Engineer: The target is PurS, a subunit of phosphoribosylformylglycinamidine synthase, here from the TACK group of archaea and possibly only one domain of the protein. The enzyme works in purine biosynthesis. The binder is a 90-residue minibinder.
Target sequence: MMFLVKAEVGLKRGHFDPEGDVVAKSLRDLGFSVGSVRVSKAYTIEVDARDAAEAKALAEEMCRKLLANPTKDDFMVEVLLIEGRTD
Starting binder sequence: MEFDFDVFKKVEIEYSPKGKDGEFIFTDKKGREYEYVFAVSSDDFTPEEFKRLAAEEAVRAFRAILELEGPGVDEAAVEEFLEKVARALQ

Co-folded model of the target and the binder:
Amino acid sequence: MMFLVKAEVGLKRGHFDPEGDVVAKSLRDLGFSVGSVRVSKAYTIEVDARDAAEAKALAEEMCRKLLANPTKDDFMVEVLLIEGRTD
Amino acid sequence: MEFDFDVFKKVEIEYSPKGKDGEFIFTDKKGREYEYVFAVSSDDFTPEEFKRLAAEEAVRAFRAILELEGPGVDEAAVEEFLEKVARALQ
Repeated sequence: MMFLVKAEVGLKRGHFDPEGDVVAKSLRDLGFSVGSVRVSKAYTIEVDARDAAEAKALAEEMCRKLLANPTKDDFMVEVLLIEGRTD
Repeated sequence: MEFDFDVFKKVEIEYSPKGKDGEFIFTDKKGREYEYVFAVSSDDFTPEEFKRLAAEEAVRAFRAILELEGPGVDEAAVEEFLEKVARALQ
């Protein structure tokens, strides 16, 4: 069964975000009153799994093995499943 | 935890600050179930902060389901859902 997984990867709290800093400065130069900006990457992944719990676990593993650096990044994964299908 | 909403027959919300995850099950009036699960890697959430995260995720799931069921998202329904979830999670 195919699931749609969304994974968001960003720097851990307290880690310096150079891209976020540049964006914040640019926004201020444009006249916006902003504090800090933090940047993350979002991945939308089609995953073959037996259920939503397995899809979540696979997505977490993808983050640990490739999408995120556990030393400097945190991630969040989400899975939405429609059930109640009748055959 | 269960809620009664006009759009859904039943909404079930479970979350675990210790497990850093949550599961939401929405049952529509036709008996169709929508399951949403999420997990985070961060250890930085207090239980209160995680509860707020879970409420935000529940709202995101609600929006996603409304988009699946119709041509647009009724923002008034979303606001009502958020209010009910926030109150229930207090």
Which part of the target does the binder cover?

Analyst: Mostly one edge strand of the target, from Asp74 to Leu81, plus Ile82 and Glu83 just after it and a helix face with Ala52 and Lys56. The binder's strand 4, residues 32 to 40, lies alongside that edge, and backbone hydrogen bonds join the two. Binder helix 1 adds Arg60, in a salt bridge with target Glu78, and Leu68, against target Ile82. No lab measurement stands behind any of this: the structures are computed, and each effect is called from how a structure prediction model scores the interface. The starting design is the first baseline.

Engineer: Explain how S42R changes binding to the target. Ser42 is in the binder's loop after strand 4.

Analyst: It leaves predicted binding about as it is, so the baseline stands. Ser42 rests on target Asp74, and Arg42 still does. The new positive charge also sits near target Arg13, so a favorable and an unfavorable charge contact may roughly cancel.

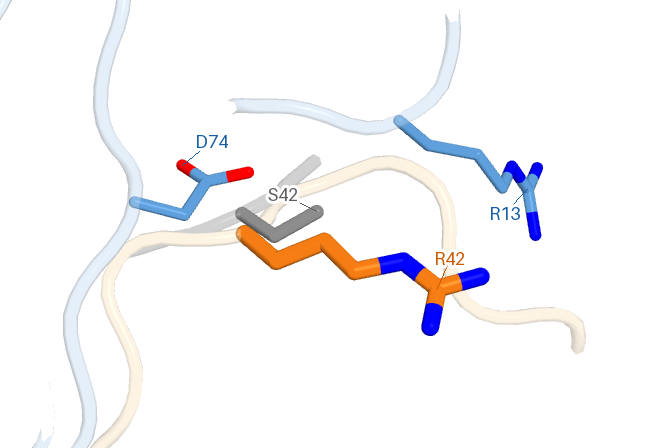
Close-up of S42R with target residues Arg13 and Asp74; the old side chain is gray, the new one orange and the target's residues blue. Each close-up shows one of several predicted models, with close polar atoms joined by dashes; the text follows the consensus of the predictions, so the two can differ.

Engineer: I'm planning to introduce A64I and I65L together, on helix 1. What happens to binding?

Analyst: Predicted binding stays put, and neither mutation is kept. In the baseline, Ala64 and Ile65 only graze target Leu80. Ile64 does the same, while Leu65 has no lasting contact. These are swaps among greasy side chains at the rim of the interface, which probably explains why so little changes.

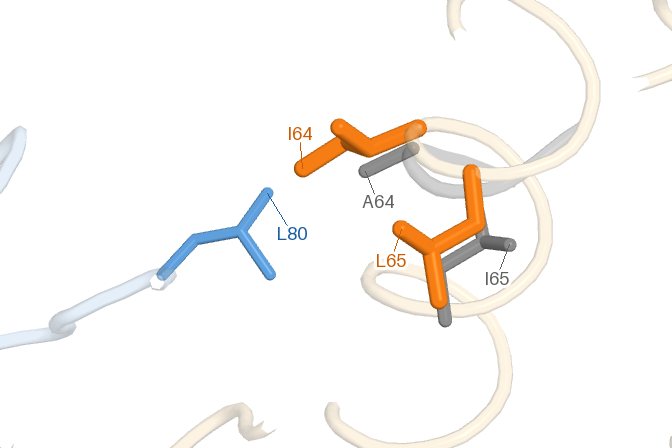
Close-up of A64I and I65L with target residue Leu80.

Engineer: Does the pair S42K and D44Q reduce the binder's affinity for the target? Both are in the loop after strand 4.

Analyst: Yes, the predicted drop is large, and the baseline is unchanged. Ser42 rests on target Asp74, and Asp44 sits near that same residue, negative beside negative. With both replaced, the model can't place the binder with any certainty, so there are no new contacts to read. Nothing in the old ones explains the drop, since removing Asp44's charge ought to ease a repulsion. S42R alone is tolerated, but that doesn't settle which mutation is at fault here.

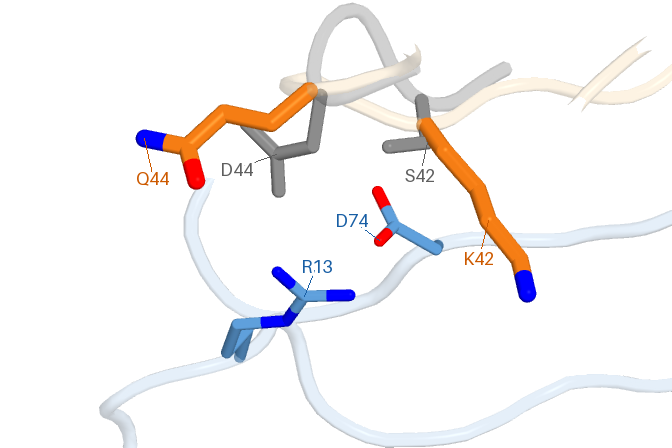
Close-up of S42K and D44Q with target residues Arg13 and Asp74.

Engineer: Does L53V hurt the binder's binding? Leu53 is on helix 1.

Analyst: Yes, binding is predicted to be worse, and Leu53 stays. Both the leucine and the valine touch target Met76 only lightly, so the listed contacts look alike. The likely reason is size: valine is shorter and offers less greasy surface to the methionine.

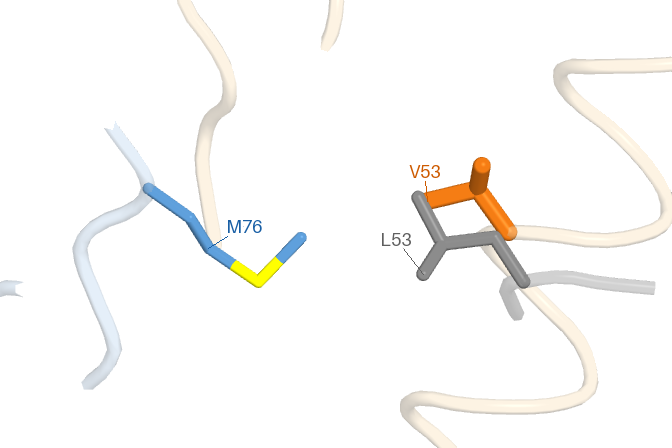
Close-up of L53V with target residue Met76.

Engineer: Explain how A39R, V40T and S41P, made together, change binding to the target. They run from the end of strand 4 into the loop.

Analyst: They erode predicted binding badly, and none is carried forward. In the baseline, Ala39 lies against target Lys56 and pairs through its backbone with Val77. Val40 covers Met76. Ser41 hydrogen-bonds to Asp74 and Phe75 of the target. With the triple change, the binder's position is no longer predicted with confidence. One plausible cause is a bulky, positive arginine facing the positive Lys56, but the three mutations aren't separated here.

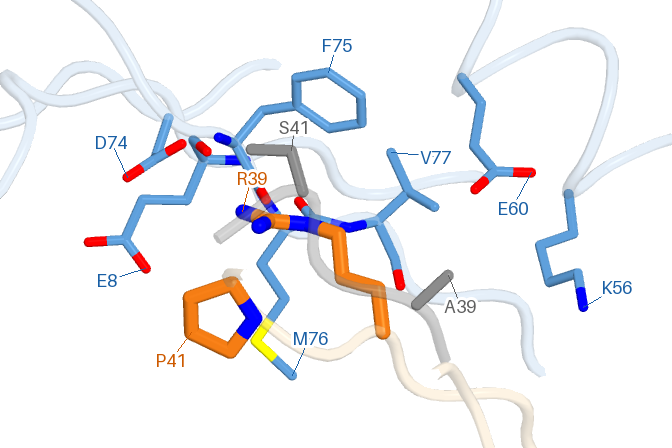
Close-up of A39R and S41P, laid onto the earlier design's pose, with target residues Glu8, Lys56, Glu60, Asp74, Phe75, Met76 and Val77.

Engineer: I'm planning to introduce E33Y, near the start of strand 4. What happens to binding?

Analyst: Predicted binding decreases, so Glu33 remains. The glutamate pairs through its backbone with target Glu83, with the two negative side chains close together. Tyr33 keeps the backbone bond, removes the like charge and lies against Glu83. On paper that looks no worse, so the contacts don't explain the loss.

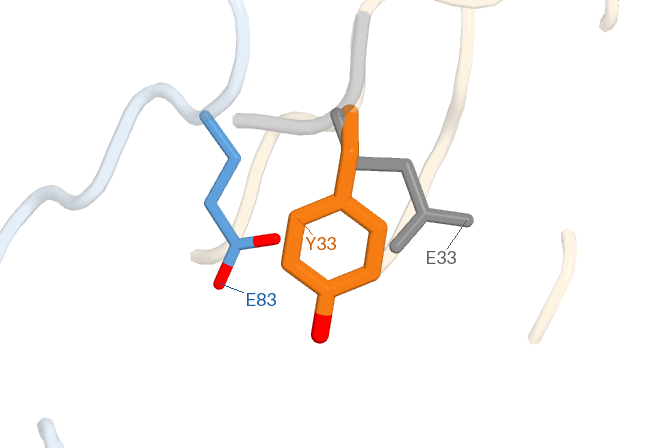
Close-up of E33Y with target residue Glu83.

Engineer: Does R60K reduce the binder's affinity for the target? Arg60 is the helix 1 residue facing Glu78.

Analyst: No, it is predicted to raise it, and R60K joins the baseline. Arginine and lysine both form a salt bridge with target Glu78, so the positive charge this spot uses is preserved. Why lysine should do better than arginine isn't visible in the contacts.

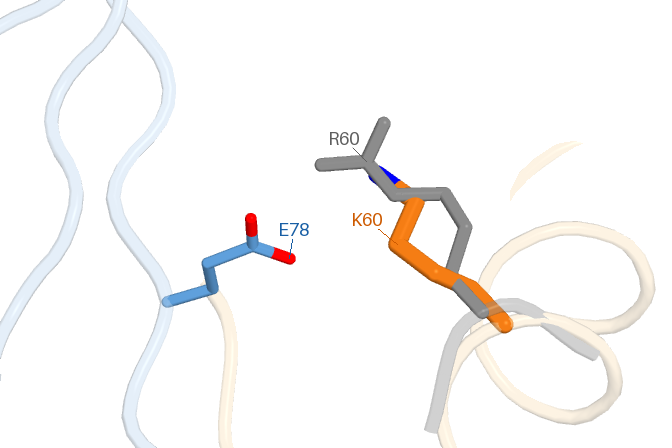
Close-up of R60K with target residue Glu78.

Engineer: Does E33D with L68W hurt the binder's binding? One is on strand 4, the other on helix 1.

Analyst: Yes, predicted binding gets worse, and both are dropped. Asp33 keeps the backbone bond to target Glu83, and Trp68 still covers Ile82 as Leu68 does. What disappears is a neighbor's contact, binder Arg32 against Ile82. That may contribute, but the pair can't be split into separate effects.

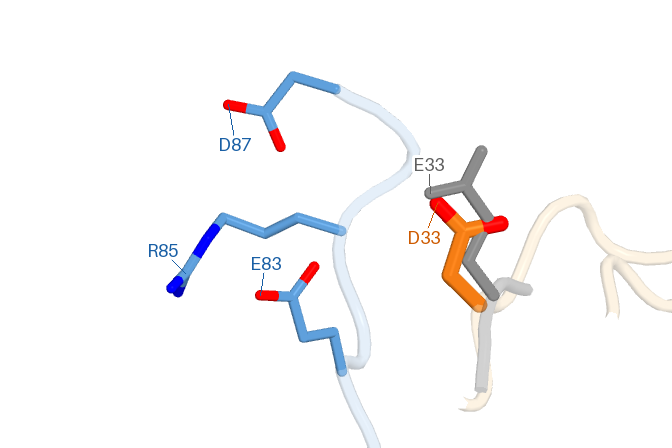
Close-up of E33D with target residues Glu83, Arg85 and Asp87.

Engineer: Explain how V37A and V40T together change binding to the target. Both are on strand 4.

Analyst: They boost predicted binding, and both enter the baseline. Val37 lies against target Ala52, Lys56 and Val79. Ala37 gives up the Val79 packing but keeps the other two, along with its backbone bond to Val79. Thr40 still covers Met76, and its side chain gains a hydrogen bond to the backbone of Phe75. That bond, which valine can't make, is a likely contributor, though the pair shares the credit. Since V40T is also in the failed triple, it evidently isn't harmful in every setting. Further along, Arg32 now reaches target Arg85 and Thr86 instead of Ile82.

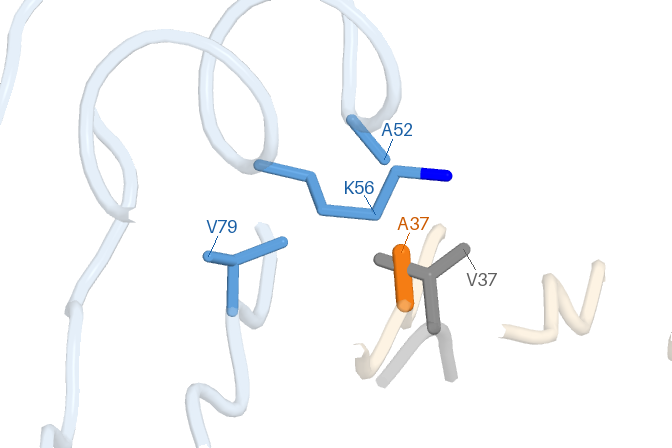
Close-up of V37A with target residues Ala52, Lys56 and Val79.

Engineer: I'm planning to introduce Y36R, in the middle of strand 4. What happens to binding?

Analyst: Predicted binding falls sharply, so Tyr36 stays. The tyrosine spreads over target Glu78 and Leu80. Arg36 holds on to Leu80 only, and despite its positive charge it shows no contact with Glu78. The likely cost is the broad aromatic surface, and here a single mutation accounts for the whole effect.

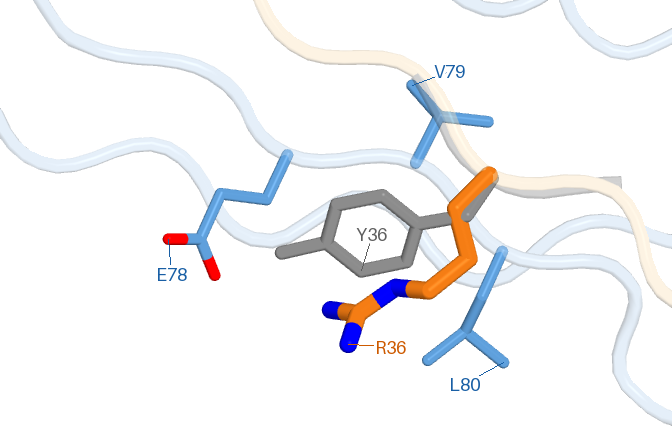
Close-up of Y36R with target residues Glu78, Val79 and Leu80.

Engineer: Does E33D, this time alone and on the current baseline, reduce the binder's affinity for the target?

Analyst: No, the prediction leaves it about as it is, and Glu33 is kept. In this baseline, Glu33 bonds through its backbone to target Arg85 and lies against it. Asp33 loses both and just brushes Leu81. Nearby, Glu35 also loses a salt bridge with Arg85. The contacts would suggest a penalty that the prediction doesn't show, so contacts at this end of the strand are an uncertain guide.

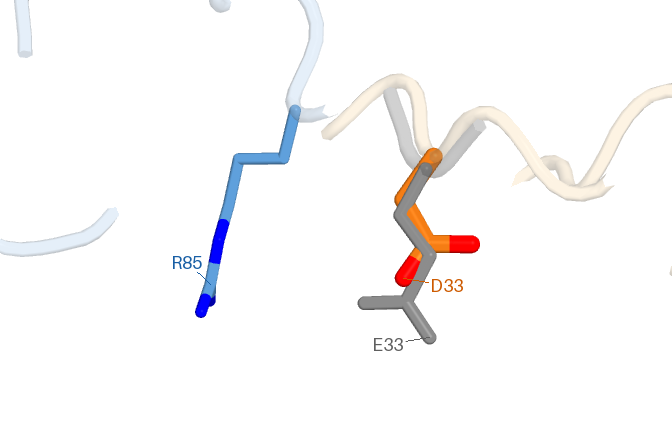
Close-up of E33D with target residue Arg85.

Engineer: Does K60E hurt the binder's binding? It reverses the charge at that helix 1 position.

Analyst: Yes, predicted binding is worse, and Lys60 stays. Lysine's salt bridge with target Glu78 vanishes, and Glu60 makes no lasting contact. Two negative side chains would be expected to repel each other, which fits the result.

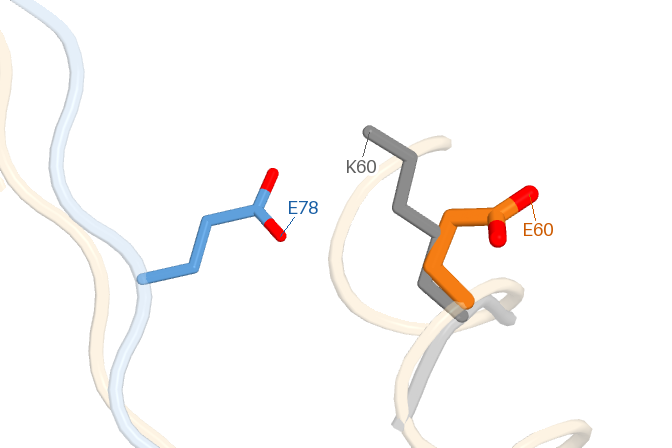
Close-up of K60E with target residue Glu78.

Engineer: Explain how D21W and S41L together change binding to the target. Asp21 is on strand 3, and Ser41 follows strand 4.

Analyst: They erode predicted binding severely, and neither is adopted. Asp21 has a salt bridge with target Lys56, while Trp21 scarcely meets that lysine. Ser41 hydrogen-bonds to Asp74 and Phe75, whereas Leu41 only lies against Phe75. Both changes trade polar partners for greasy bulk, a probable cause, but the shares can't be divided.

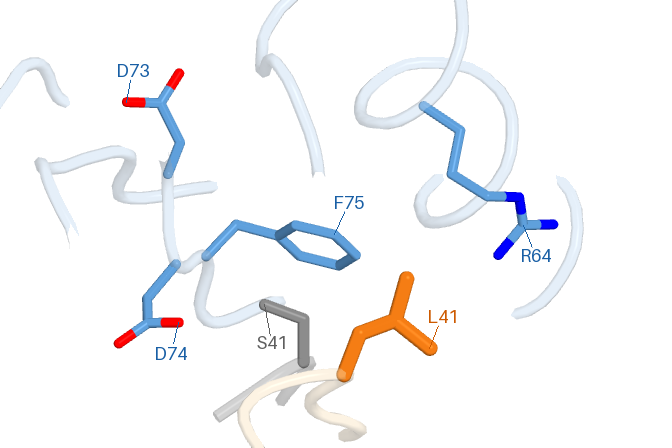
Close-up of S41L with target residues Arg64, Asp73, Asp74 and Phe75.

Engineer: I'm planning to introduce E33I, at the strand 4 position already tried with tyrosine and aspartate. What happens to binding?

Analyst: Predicted binding increases, and Ile33 joins the baseline. It keeps both of Glu33's contacts with target Arg85, the backbone bond and the packing, while neighboring Arg32 lets go of Arg85 and Thr86. The contacts therefore don't reveal the source of the gain. Losing the negative charge can't be the full answer, because E33Y loses it too and is predicted to be worse, although on an earlier baseline.

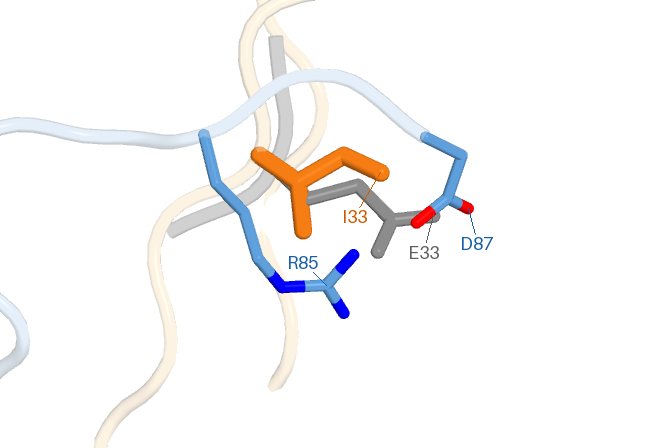
Close-up of E33I with target residues Arg85 and Asp87.

Engineer: Does the trio D28A, Y34W and E80R reduce the binder's affinity for the target? They are on strand 3, strand 4 and helix 2.

Analyst: Yes, by a wide margin in the prediction, and all three are left out. Only Tyr34 touches the target in the baseline, resting on Gly84. Asp28 and Glu80 have no lasting contact. The variant's placement is too uncertain to read, so the contacts can't say which mutation does the damage.

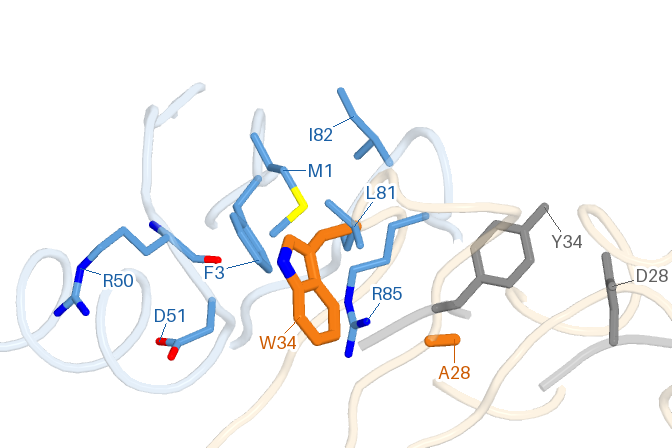
Close-up of D28A and Y34W, laid onto the earlier design's pose, with target residues Met1, Phe3, Arg50, Asp51, Leu81, Ile82 and Arg85.

Engineer: Does E23I hurt the binder's binding? Glu23 is on strand 3, near the target's helix.

Analyst: No, predicted binding is essentially unchanged, and Glu23 is retained. The glutamate just skims target Ala52. Ile23 settles against Ala53, a sensible match of greasy with greasy, but binder Leu53 loses its contact with Met76. The gain and the loss may offset each other.

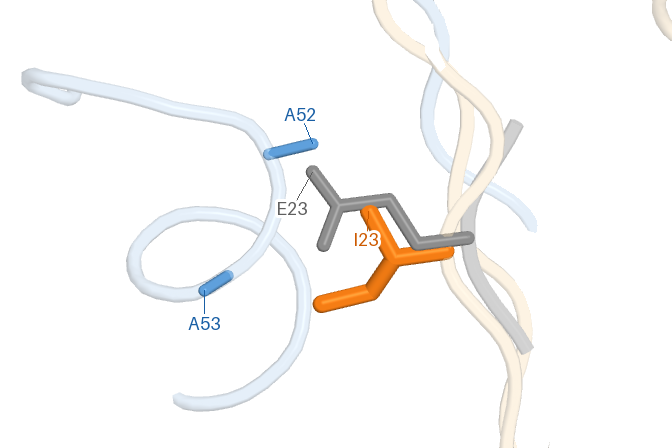
Close-up of E23I with target residues Ala52 and Ala53.

Engineer: Explain how R32K changes binding to the target. Arg32 opens strand 4.

Analyst: It leaves predicted binding much as it is, and Arg32 stays. The arginine side chain hydrogen-bonds to the backbone of target Gly84, while Lys32 simply lies against that glycine. The positive charge is the same, and the lost bond seems to matter little.

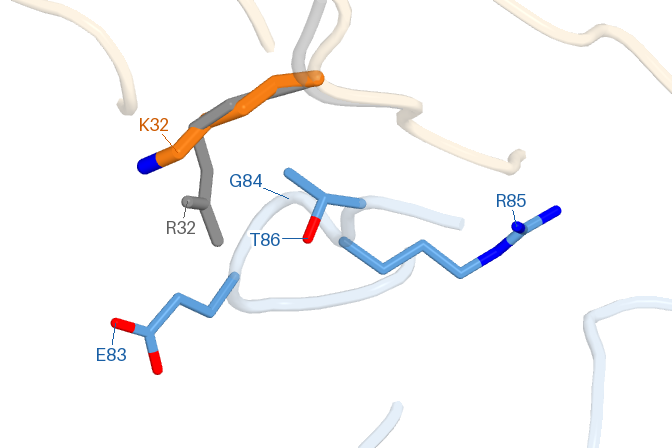
Close-up of R32K with target residues Glu83, Gly84, Arg85 and Thr86.

Engineer: I'm planning to introduce V7P, D21S and Y34W together, in a loop, strand 3 and strand 4. What happens to binding?

Analyst: Predicted binding increases, and all three are taken up. Position 7 has no lasting target contact before or after. Ser21 gives up the salt bridge with target Lys56 but still lies against it. Trp34 covers Glu83 as well as Gly84, where Tyr34 reaches only the glycine, and binder Leu68 picks up Leu80. The larger aromatic surface of Trp34 is a plausible contributor, but the trio is never separated.

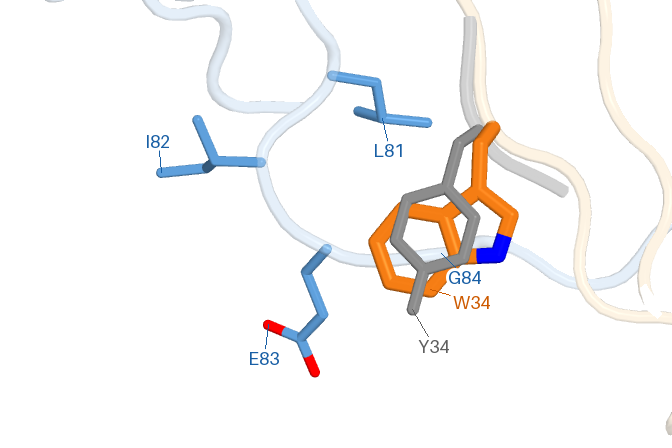
Close-up of Y34W with target residues Leu81, Ile82, Glu83 and Gly84.

Engineer: Which design comes out on top, and how does it compare with the start?

Analyst: This last one. It carries V7P, D21S, E33I, Y34W, V37A, V40T and R60K, and its predicted binding is far better than the starting design's.
Final binder sequence: MEFDFDPFKKVEIEYSPKGKSGEFIFTDKKGRIWEYAFATSSDDFTPEEFKRLAAEEAVKAFRAILELEGPGVDEAAVEEFLEKVARALQ

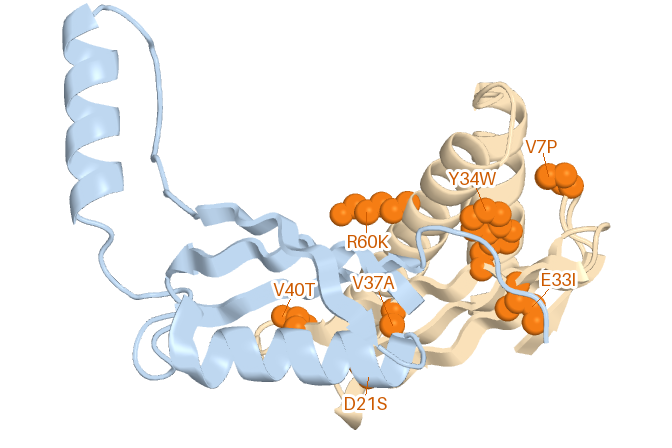
The whole final complex, with the target pale blue, the binder pale orange, and the side chains that differ from the start shown as orange spheres.

Engineer: So what does this target want from a binder?

Analyst: The predictions favor a strand laid along the target's exposed edge, with backbone bonds from binder positions 33, 35, 37, 39 and 41, and side chains chosen for what each one faces.

The clearest lessons come from single mutations. Position 36 wants a broad aromatic such as tyrosine over target Glu78 and Leu80, and arginine there is very costly. Position 60 wants a positive charge facing Glu78: lysine is favored over arginine, and glutamate is unfavorable. Position 53 prefers leucine to the shorter valine beside Met76. At position 33, isoleucine is favored, aspartate alone is neutral and tyrosine is worse, though these were tried on different baselines and the contacts don't explain the order.

Other lessons are shared between mutations. A small alanine at 37 and a threonine at 40, which can bond to the backbone of Phe75, are favored as a pair. Tryptophan at 34 belongs to one trio that gains and another that fails, so it is promising but unproven. Serine at 41 bonds with Asp74 and Phe75, and both combinations that replace it do far worse, so keeping it is prudent. The same caution covers Ala39, beside Lys56, and Asp44, which forms a salt bridge with target Arg13 in the final model.

Positions 23, 32 and 42 tolerate the single swaps tried, so they are weaker places to look for gains. What to avoid is a negative charge facing Glu78, the loss of aromatic surface at 36, and greasy bulk in place of the polar residues at 21 and 41, with the last resting on a single paired test. All of this is what the predictions favor, and whether any of these designs really binds is still unknown.